Side chain swaps in a nanobody against an ABM domain-containing protein

The nanobody covers a mostly helical surface on its target, an ABM domain-containing protein from the Terrabacteria group. Acidic and basic side chains lie there alongside glutamines, a tyrosine and a few aliphatic residues, with a small contribution from a loop.

Target sequence: MITVVETWFLKAGLETQALKIMQEMDEIVGPGGHSDPGWIAHGRFLQSEEDPARVVMMYPWESRESHERITEAEEPLLRQFCVDYCAQPRVIEYFTELPVEVEHDH

Starting nanobody sequence: EVQLVESGGGLVQPGGSLRLSCAASGFTFKSYHMSWVRQAPGKGLEWIGRISKAGATLYNPSLESLVTISRDNSKNTLYLQMNSLRAEDTATYYCARNEPYYEGDDRLLGLDVWGQGTTVTVSS

Backbone model:
Amino acid sequence: MITVVETWFLKAGLETQALKIMQEMDEIVGPGGHSDPGWIAHGRFLQSEEDPARVVMMYPWESRESHERITEAEEPLLRQFCVDYCAQPRVIEYFTELPVEVEHDH
Amino acid sequence: EVQLVESGGGLVQPGGSLRLSCAASGFTFKSYHMSWVRQAPGKGLEWIGRISKAGATLYNPSLESLVTISRDNSKNTLYLQMNSLRAEDTATYYCARNEPYYEGDDRLLGLDVWGQGTTVTVSS
Repeated sequence: MITVVETWFLKAGLETQALKIMQEMDEIVGPGGHSDPGWIAHGRFLQSEEDPARVVMMYPWESRESHERITEAEEPLLRQFCVDYCAQPRVIEYFTELPVEVEHDH
Repeated sequence: EVQLVESGGGLVQPGGSLRLSCAASGFTFKSYHMSWVRQAPGKGLEWIGRISKAGATLYNPSLESLVTISRDNSKNTLYLQMNSLRAEDTATYYCARNEPYYEGDDRLLGLDVWGQGTTVTVSS
């Protein structure tokens, strides 16, 4: 299991529509992702306070290899979405969770 | 039958505002992106903008400051709000349905159902 972090870059002027835009993205690729064998759980969508054109998705996936395969399958479905809304291609990064023991209740 | 019917056109003075409506029937309105297009007398079609199923809007940059597109899925109705109207905004205004999965650069080619249009005249 890995954690996927996607950074999306909205065109200037679309920042206040980020929720609607990302909802449209989920309608395009969400059903295919949810039914994929690599899917583990729904993710989070986060809009940067410092740069509201930047939207980050964070979610678990079974493996980097399975995520790379579904990402390649998604690209044709997202082509017009990217032309309409994005200033540049998304950046996808893969993370291994560090099981840091945090402060426990007393 | 799939139908789009525009209304709300008419005569308006320069600097005025107008709200056009488009009533949709015969299809699942909420499942489609929708567009507005206009045609001035003796001119070609000009794409105004589009609203997505989720309500995200894109506009022709030359018109963005003058128009607002909205939709009410409970009433199967698309709206065009126009402000600060000028004589050059005199045109027939069309409501159109976006074809699903259109992948072209030409916004007009991706429109599969059109209304008959409503005429807006901006004159003193």

All structures and binding outcomes here are computer predictions, not measurements. Residues are numbered sequentially along each chain, with no antibody numbering scheme. Each design makes one swap in the binder and is compared with the reference, the best design so far, which at first is the starting nanobody.

What happens with Arg50His, in CDR2?

Prediction: The design ranks lower. Arg50 forms a salt bridge with the target's Asp84 and a hydrogen bond to its Tyr85. Histidine is shorter and mostly uncharged, so it probably cannot replace these links, although the variant has no reliable pose to confirm this.

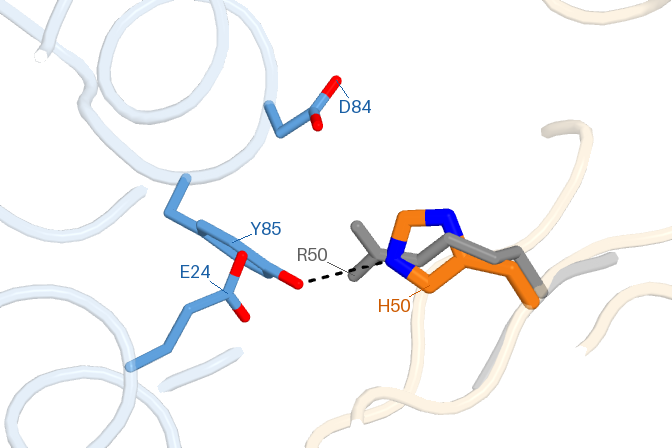
Arg50His is shown with the old side chain in gray, the new one in orange, and target residues Glu24, Asp84 and Tyr85 in blue. Throughout, dashed lines are the polar contacts of just the one model drawn; the text goes by what most predictions agree on, which may be fewer bonds.

How does Ala56Ser, also in CDR2, fare?

Prediction: It is expected to reduce affinity sharply. Ala56 rests against the target's Lys20 and Tyr85. The serine variant cannot be placed with confidence, but a hydroxyl may be costly to bury between a lysine's carbon chain and an aromatic ring.

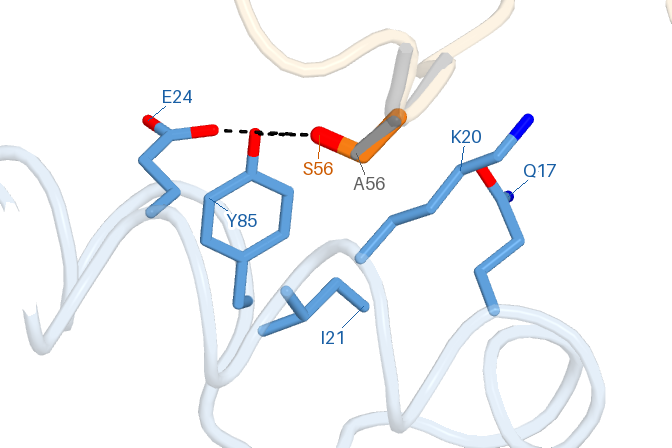
Ala56Ser is shown among target residues Gln17, Lys20, Ile21, Glu24 and Tyr85.

Does Gly104Ala in CDR3 make a difference?

Prediction: The rank is about the same, and the reference keeps glycine. Either residue only grazes the target's Gln80, so the added methyl seems to have little to act on. Elsewhere, the binder's Ala54 loses contact with target Gln23, at no evident cost.

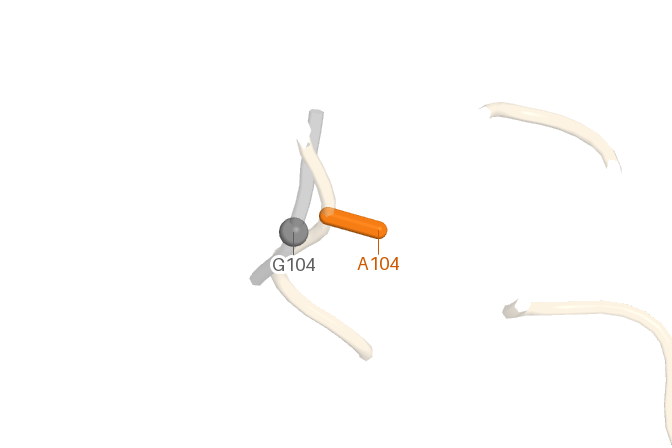
Gly104Ala is shown with no target residue near enough to draw.

What does Leu58Tyr do in CDR2?

Prediction: This design is predicted to bind far worse. Leu58 nestles against Leu14, Asp84 and Tyr85 of the target. A larger, rigid ring may not fit that space, though the variant's own contacts are uncertain.

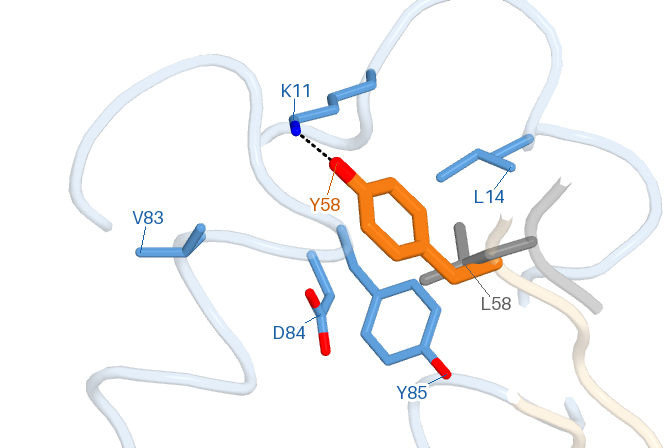
Leu58Tyr appears beside target residues Lys11, Leu14, Val83, Asp84 and Tyr85.

And Leu58Arg at the same position?

Prediction: It ranks far lower, and Leu58 stays. Arginine could in principle pair with the target's Asp84, but no dependable pose emerges. Taken with the tyrosine result, this suggests that leucine's compact, nonpolar shape suits the patch around target Leu14 and Tyr85.

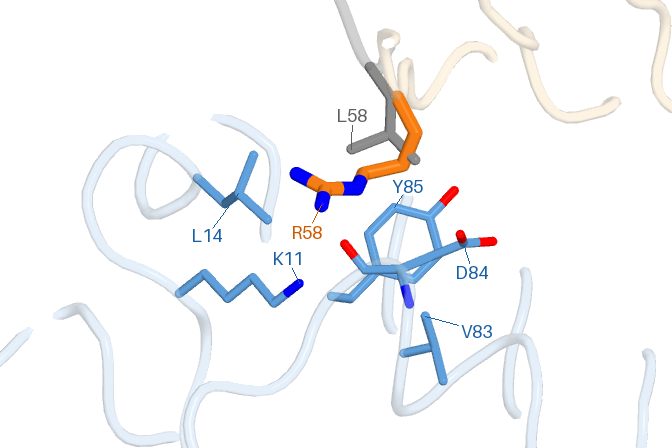
Leu58Arg appears beside target residues Lys11, Leu14, Val83, Asp84 and Tyr85.

What is the effect of Arg50Met?

Prediction: The swap is predicted to weaken binding greatly. Methionine is long and flexible, but it has no charge for the target's Asp84 and no hydrogen bond donor for its Tyr85. With the pose unresolved, losing those polar links is a plausible explanation.

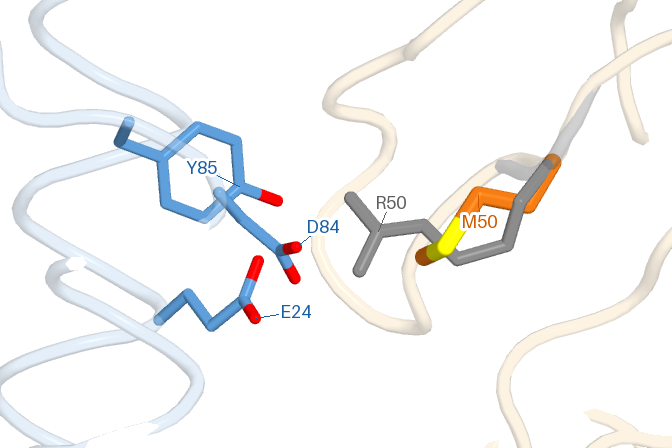
Arg50Met is laid onto the reference pose, with target residues Glu24, Asp84 and Tyr85.

Where does Lys53Trp, in CDR2, rank?

Prediction: It ranks lower than the reference. Lys53 only brushes the target's Glu27, and the tryptophan variant yields no trustworthy structure, so the contacts do not explain the drop.

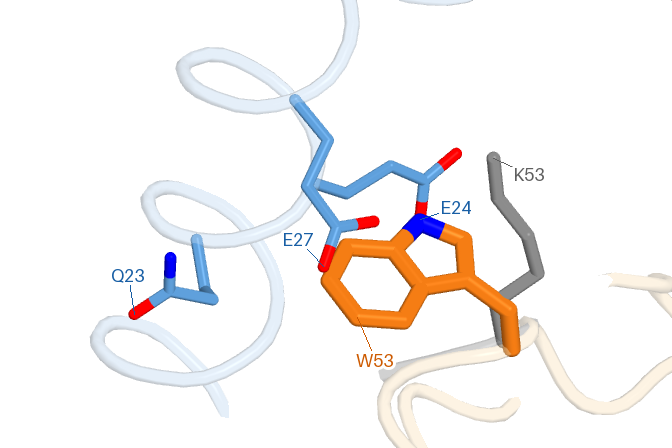
Lys53Trp is laid onto the reference pose, with target residues Gln23, Glu24 and Glu27.

What follows from Thr57Asn in CDR2?

Prediction: Expected affinity is essentially unchanged, and threonine is retained. Thr57 hydrogen bonds to the target's Gln17 through both backbone and side chain. Asparagine keeps only the backbone bond, and the binder's Ala54 also slips off target Gln23. The side chain bond therefore appears to add little.

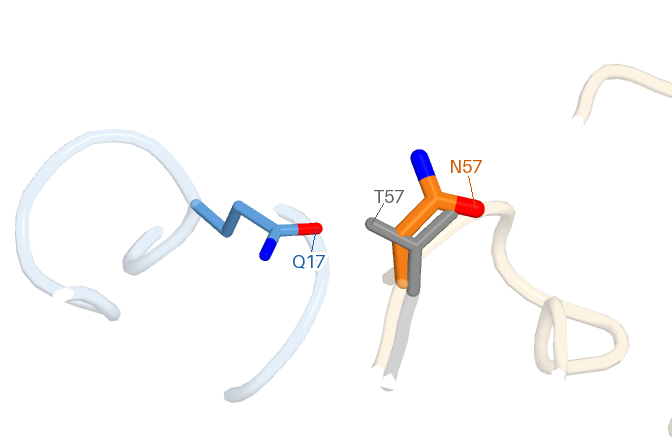
Thr57Asn is shown next to the target's Gln17.

How does Ala54Val in CDR2 compare?

Prediction: It is predicted to strengthen binding, and this design becomes the reference. Ala54 touches the target's Gln23, whereas valine lies against the neighboring Glu24. Its branched side chain probably covers more of the helix, where the carbon stem of a glutamate offers a surface for nonpolar packing.

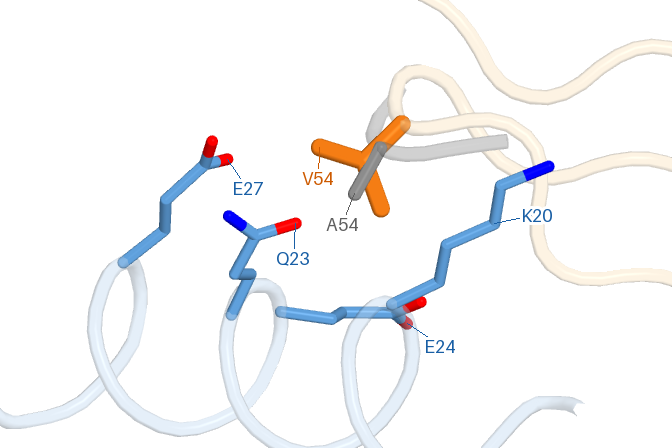
Ala54Val is shown with target residues Lys20, Gln23, Glu24 and Glu27.

With Val54 in place, what does Lys53Arg do?

Prediction: The design ranks about level with the reference, so Lys53 stays. Arginine turns a glancing contact with the target's Glu27 into a salt bridge. An ion pair can cost as much in lost hydration and mobility as it gains, which may be why this one brings no clear benefit.

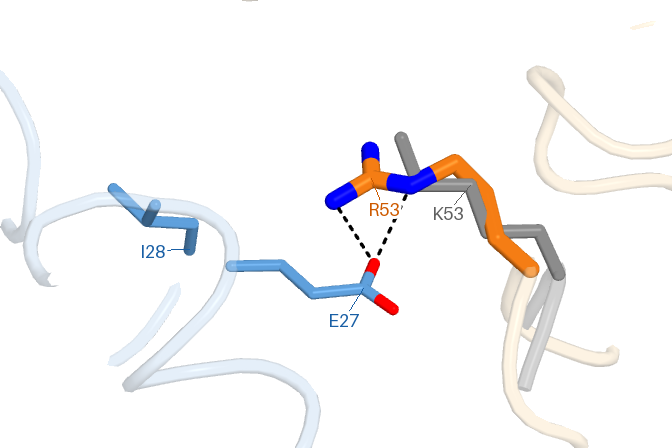
Lys53Arg appears with the target's Glu27 and Ile28.

What comes of Val54Trp?

Prediction: The swap is expected to reduce affinity. Where valine contacts the target's Glu24, tryptophan spreads across Lys20, Gln23, Glu24 and Glu27. Meanwhile the binder's Arg50 loses its salt bridge to target Asp84, its Ser52 loses a hydrogen bond to target Glu24, and its Leu58 leaves target Leu14. The large ring seems to gain local packing by displacing the rest of the interface.

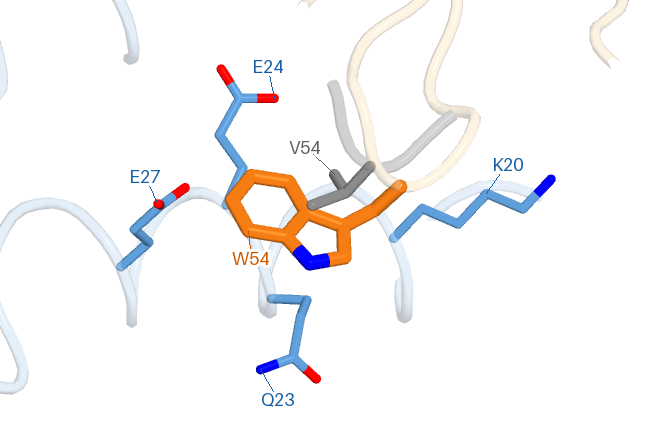
Val54Trp is shown with target residues Lys20, Gln23, Glu24 and Glu27.

How does the interface respond to Ala56Trp?

Prediction: The design is predicted to bind much worse. In the current reference, Ala56 sits against the target's Tyr85. There is probably too little room there for an indole ring, though no convincing pose is available to show a clash.

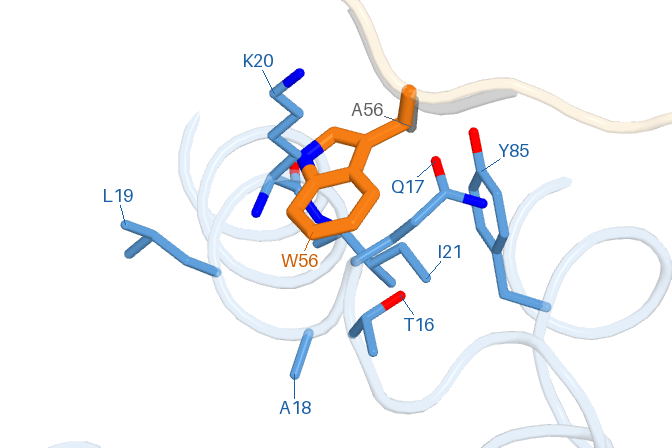
Ala56Trp is laid onto the reference pose, with target residues including Gln17, Lys20, Ile21 and Tyr85.

What about Ser52Lys in CDR2?

Prediction: It ranks far lower. Ser52 hydrogen bonds to the target's Glu24. Lysine would complement that residue's charge, but it may be too long for a gap that serine already spans. The variant's placement is too uncertain to check this.

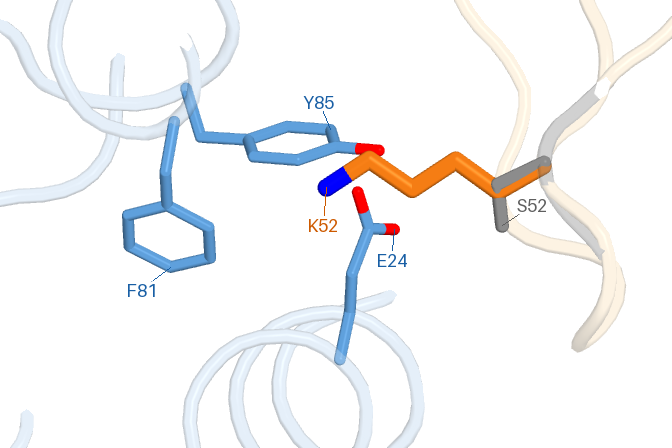
Ser52Lys is laid onto the reference pose, with target residues Glu24, Phe81 and Tyr85.

What is the outcome of Ala56Val?

Prediction: It is expected to enhance affinity, and the new reference carries Val54 and Val56. Valine keeps alanine's contact with the target's Tyr85 and also reaches its Lys20 and Ile21. Set beside serine and tryptophan, this points to a small hydrophobic hollow with room for a little more than a methyl group.

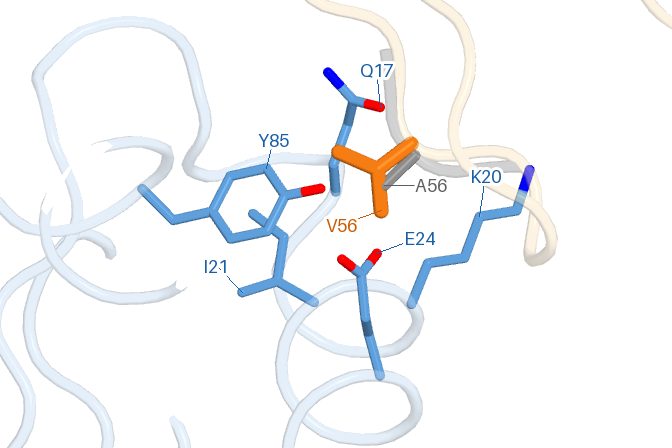
Ala56Val is shown among target residues Gln17, Lys20, Ile21, Glu24 and Tyr85.

How does Arg50Val fare?

Prediction: Binding is predicted to weaken severely. The variant has no well-defined pose, but a short nonpolar side chain can reproduce neither arginine's salt bridge to target Asp84 nor its hydrogen bond to target Tyr85, which likely accounts for the loss.

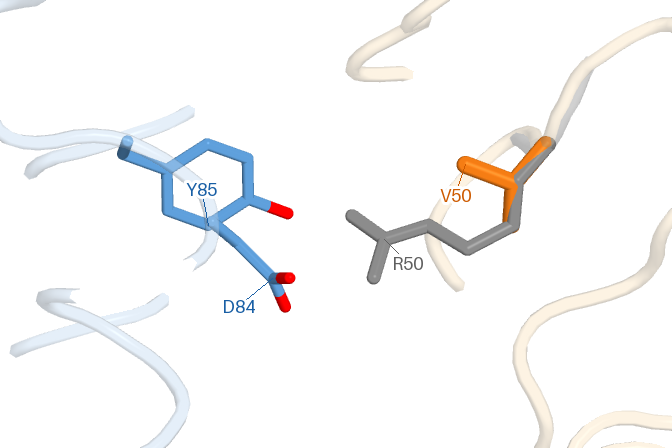
Arg50Val is laid onto the reference pose, with the target's Asp84 and Tyr85.

What does Arg50Tyr do?

Prediction: This design ranks far lower, and Arg50 is kept. Tyrosine can donate a hydrogen bond, but it brings no positive charge to the target's Asp84, and its position remains unresolved. All the swaps here are consistent with a need for arginine's combination of reach, charge and hydrogen bonding.

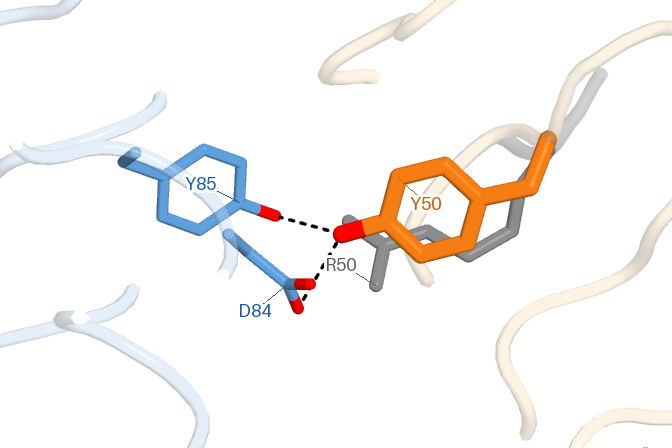
Arg50Tyr appears beside the target's Asp84 and Tyr85.

What happens with Arg107Tyr, in CDR3?

Prediction: The design is predicted to bind better, and Tyr107 joins both valines in the reference. Arg107 forms a salt bridge with the target's Asp84, while tyrosine hydrogen bonds to that residue and packs against it. Since the binder's Arg50 already supplies a countercharge, this packing may be worth more than another positive group.

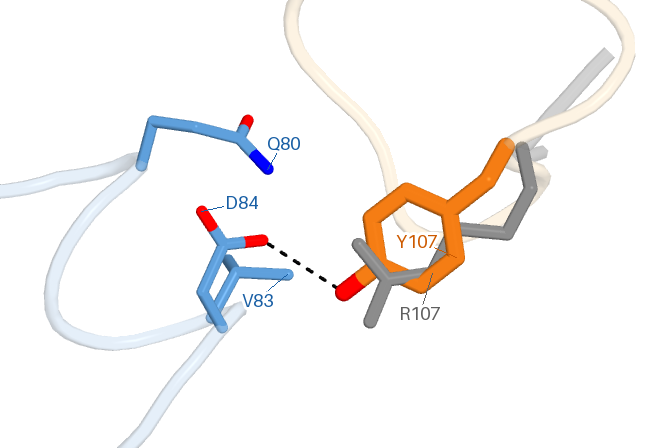
Arg107Tyr is shown with target residues Gln80, Val83 and Asp84.

How does Val54Glu compare?

Prediction: It is expected to reduce affinity greatly, so Val54 remains. Glutamate lies against the target's Glu24 as valine does, but it also presses on Glu27, bringing negative charges close together. Repulsion from this acidic stretch of helix is the likely cause.

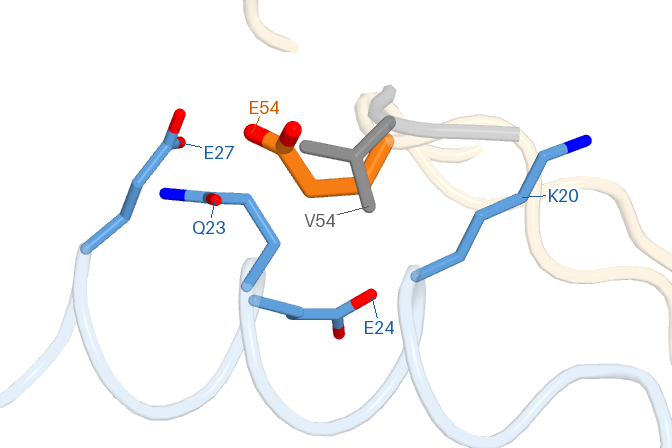
Val54Glu is shown with target residues Lys20, Gln23, Glu24 and Glu27.

The best design overall is Ala54Val/Ala56Val/Arg107Tyr. It ranks far higher than the starting nanobody, and its interface is modelled with moderate confidence.

Final sequence: EVQLVESGGGLVQPGGSLRLSCAASGFTFKSYHMSWVRQAPGKGLEWIGRISKVGVTLYNPSLESLVTISRDNSKNTLYLQMNSLRAEDTATYYCARNEPYYEGDDYLLGLDVWGQGTTVTVSS

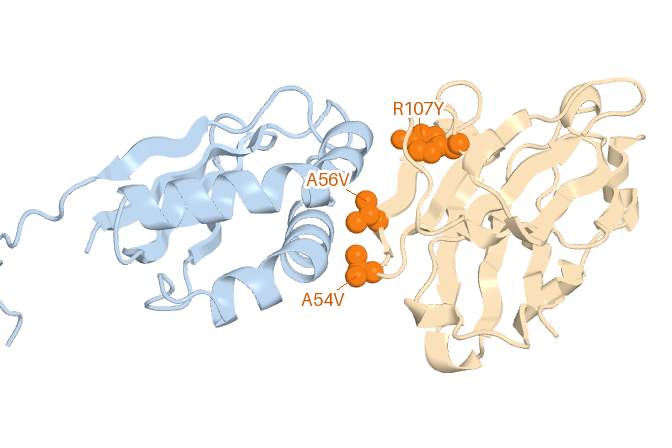
The whole final complex is shown with the target in pale blue, the binder in pale orange, and the side chains of Ala54Val/Ala56Val/Arg107Tyr as orange spheres.

Against this target, the predictions favor an interface carried mainly by the binder's CDR2. Its polar anchors are Arg50, which reaches the target's Asp84 and Tyr85, and the small Ser52, which hydrogen bonds to target Glu24. Around them, modest aliphatic side chains rank best: Val54 on target Glu24, Val56 against target Lys20, Ile21 and Tyr85, and Leu58 against target Leu14 and Tyr85. In CDR3, tyrosine at 107 is preferred to arginine as a partner for target Asp84.

Binder positions 57 and 104 make backbone hydrogen bonds in the final model, to target Gln17 and Gln80 respectively, and each tolerates the conservative swap tried in the starting design. Position 53 accepts either lysine or arginine.

The predictions argue against replacing the binder's Arg50, and against lysine at 52, tryptophan at 53, 54 or 56, a negative charge at 54, a polar serine at 56, and tyrosine or arginine at 58. They favor small gains in nonpolar packing that leave the polar anchors in place.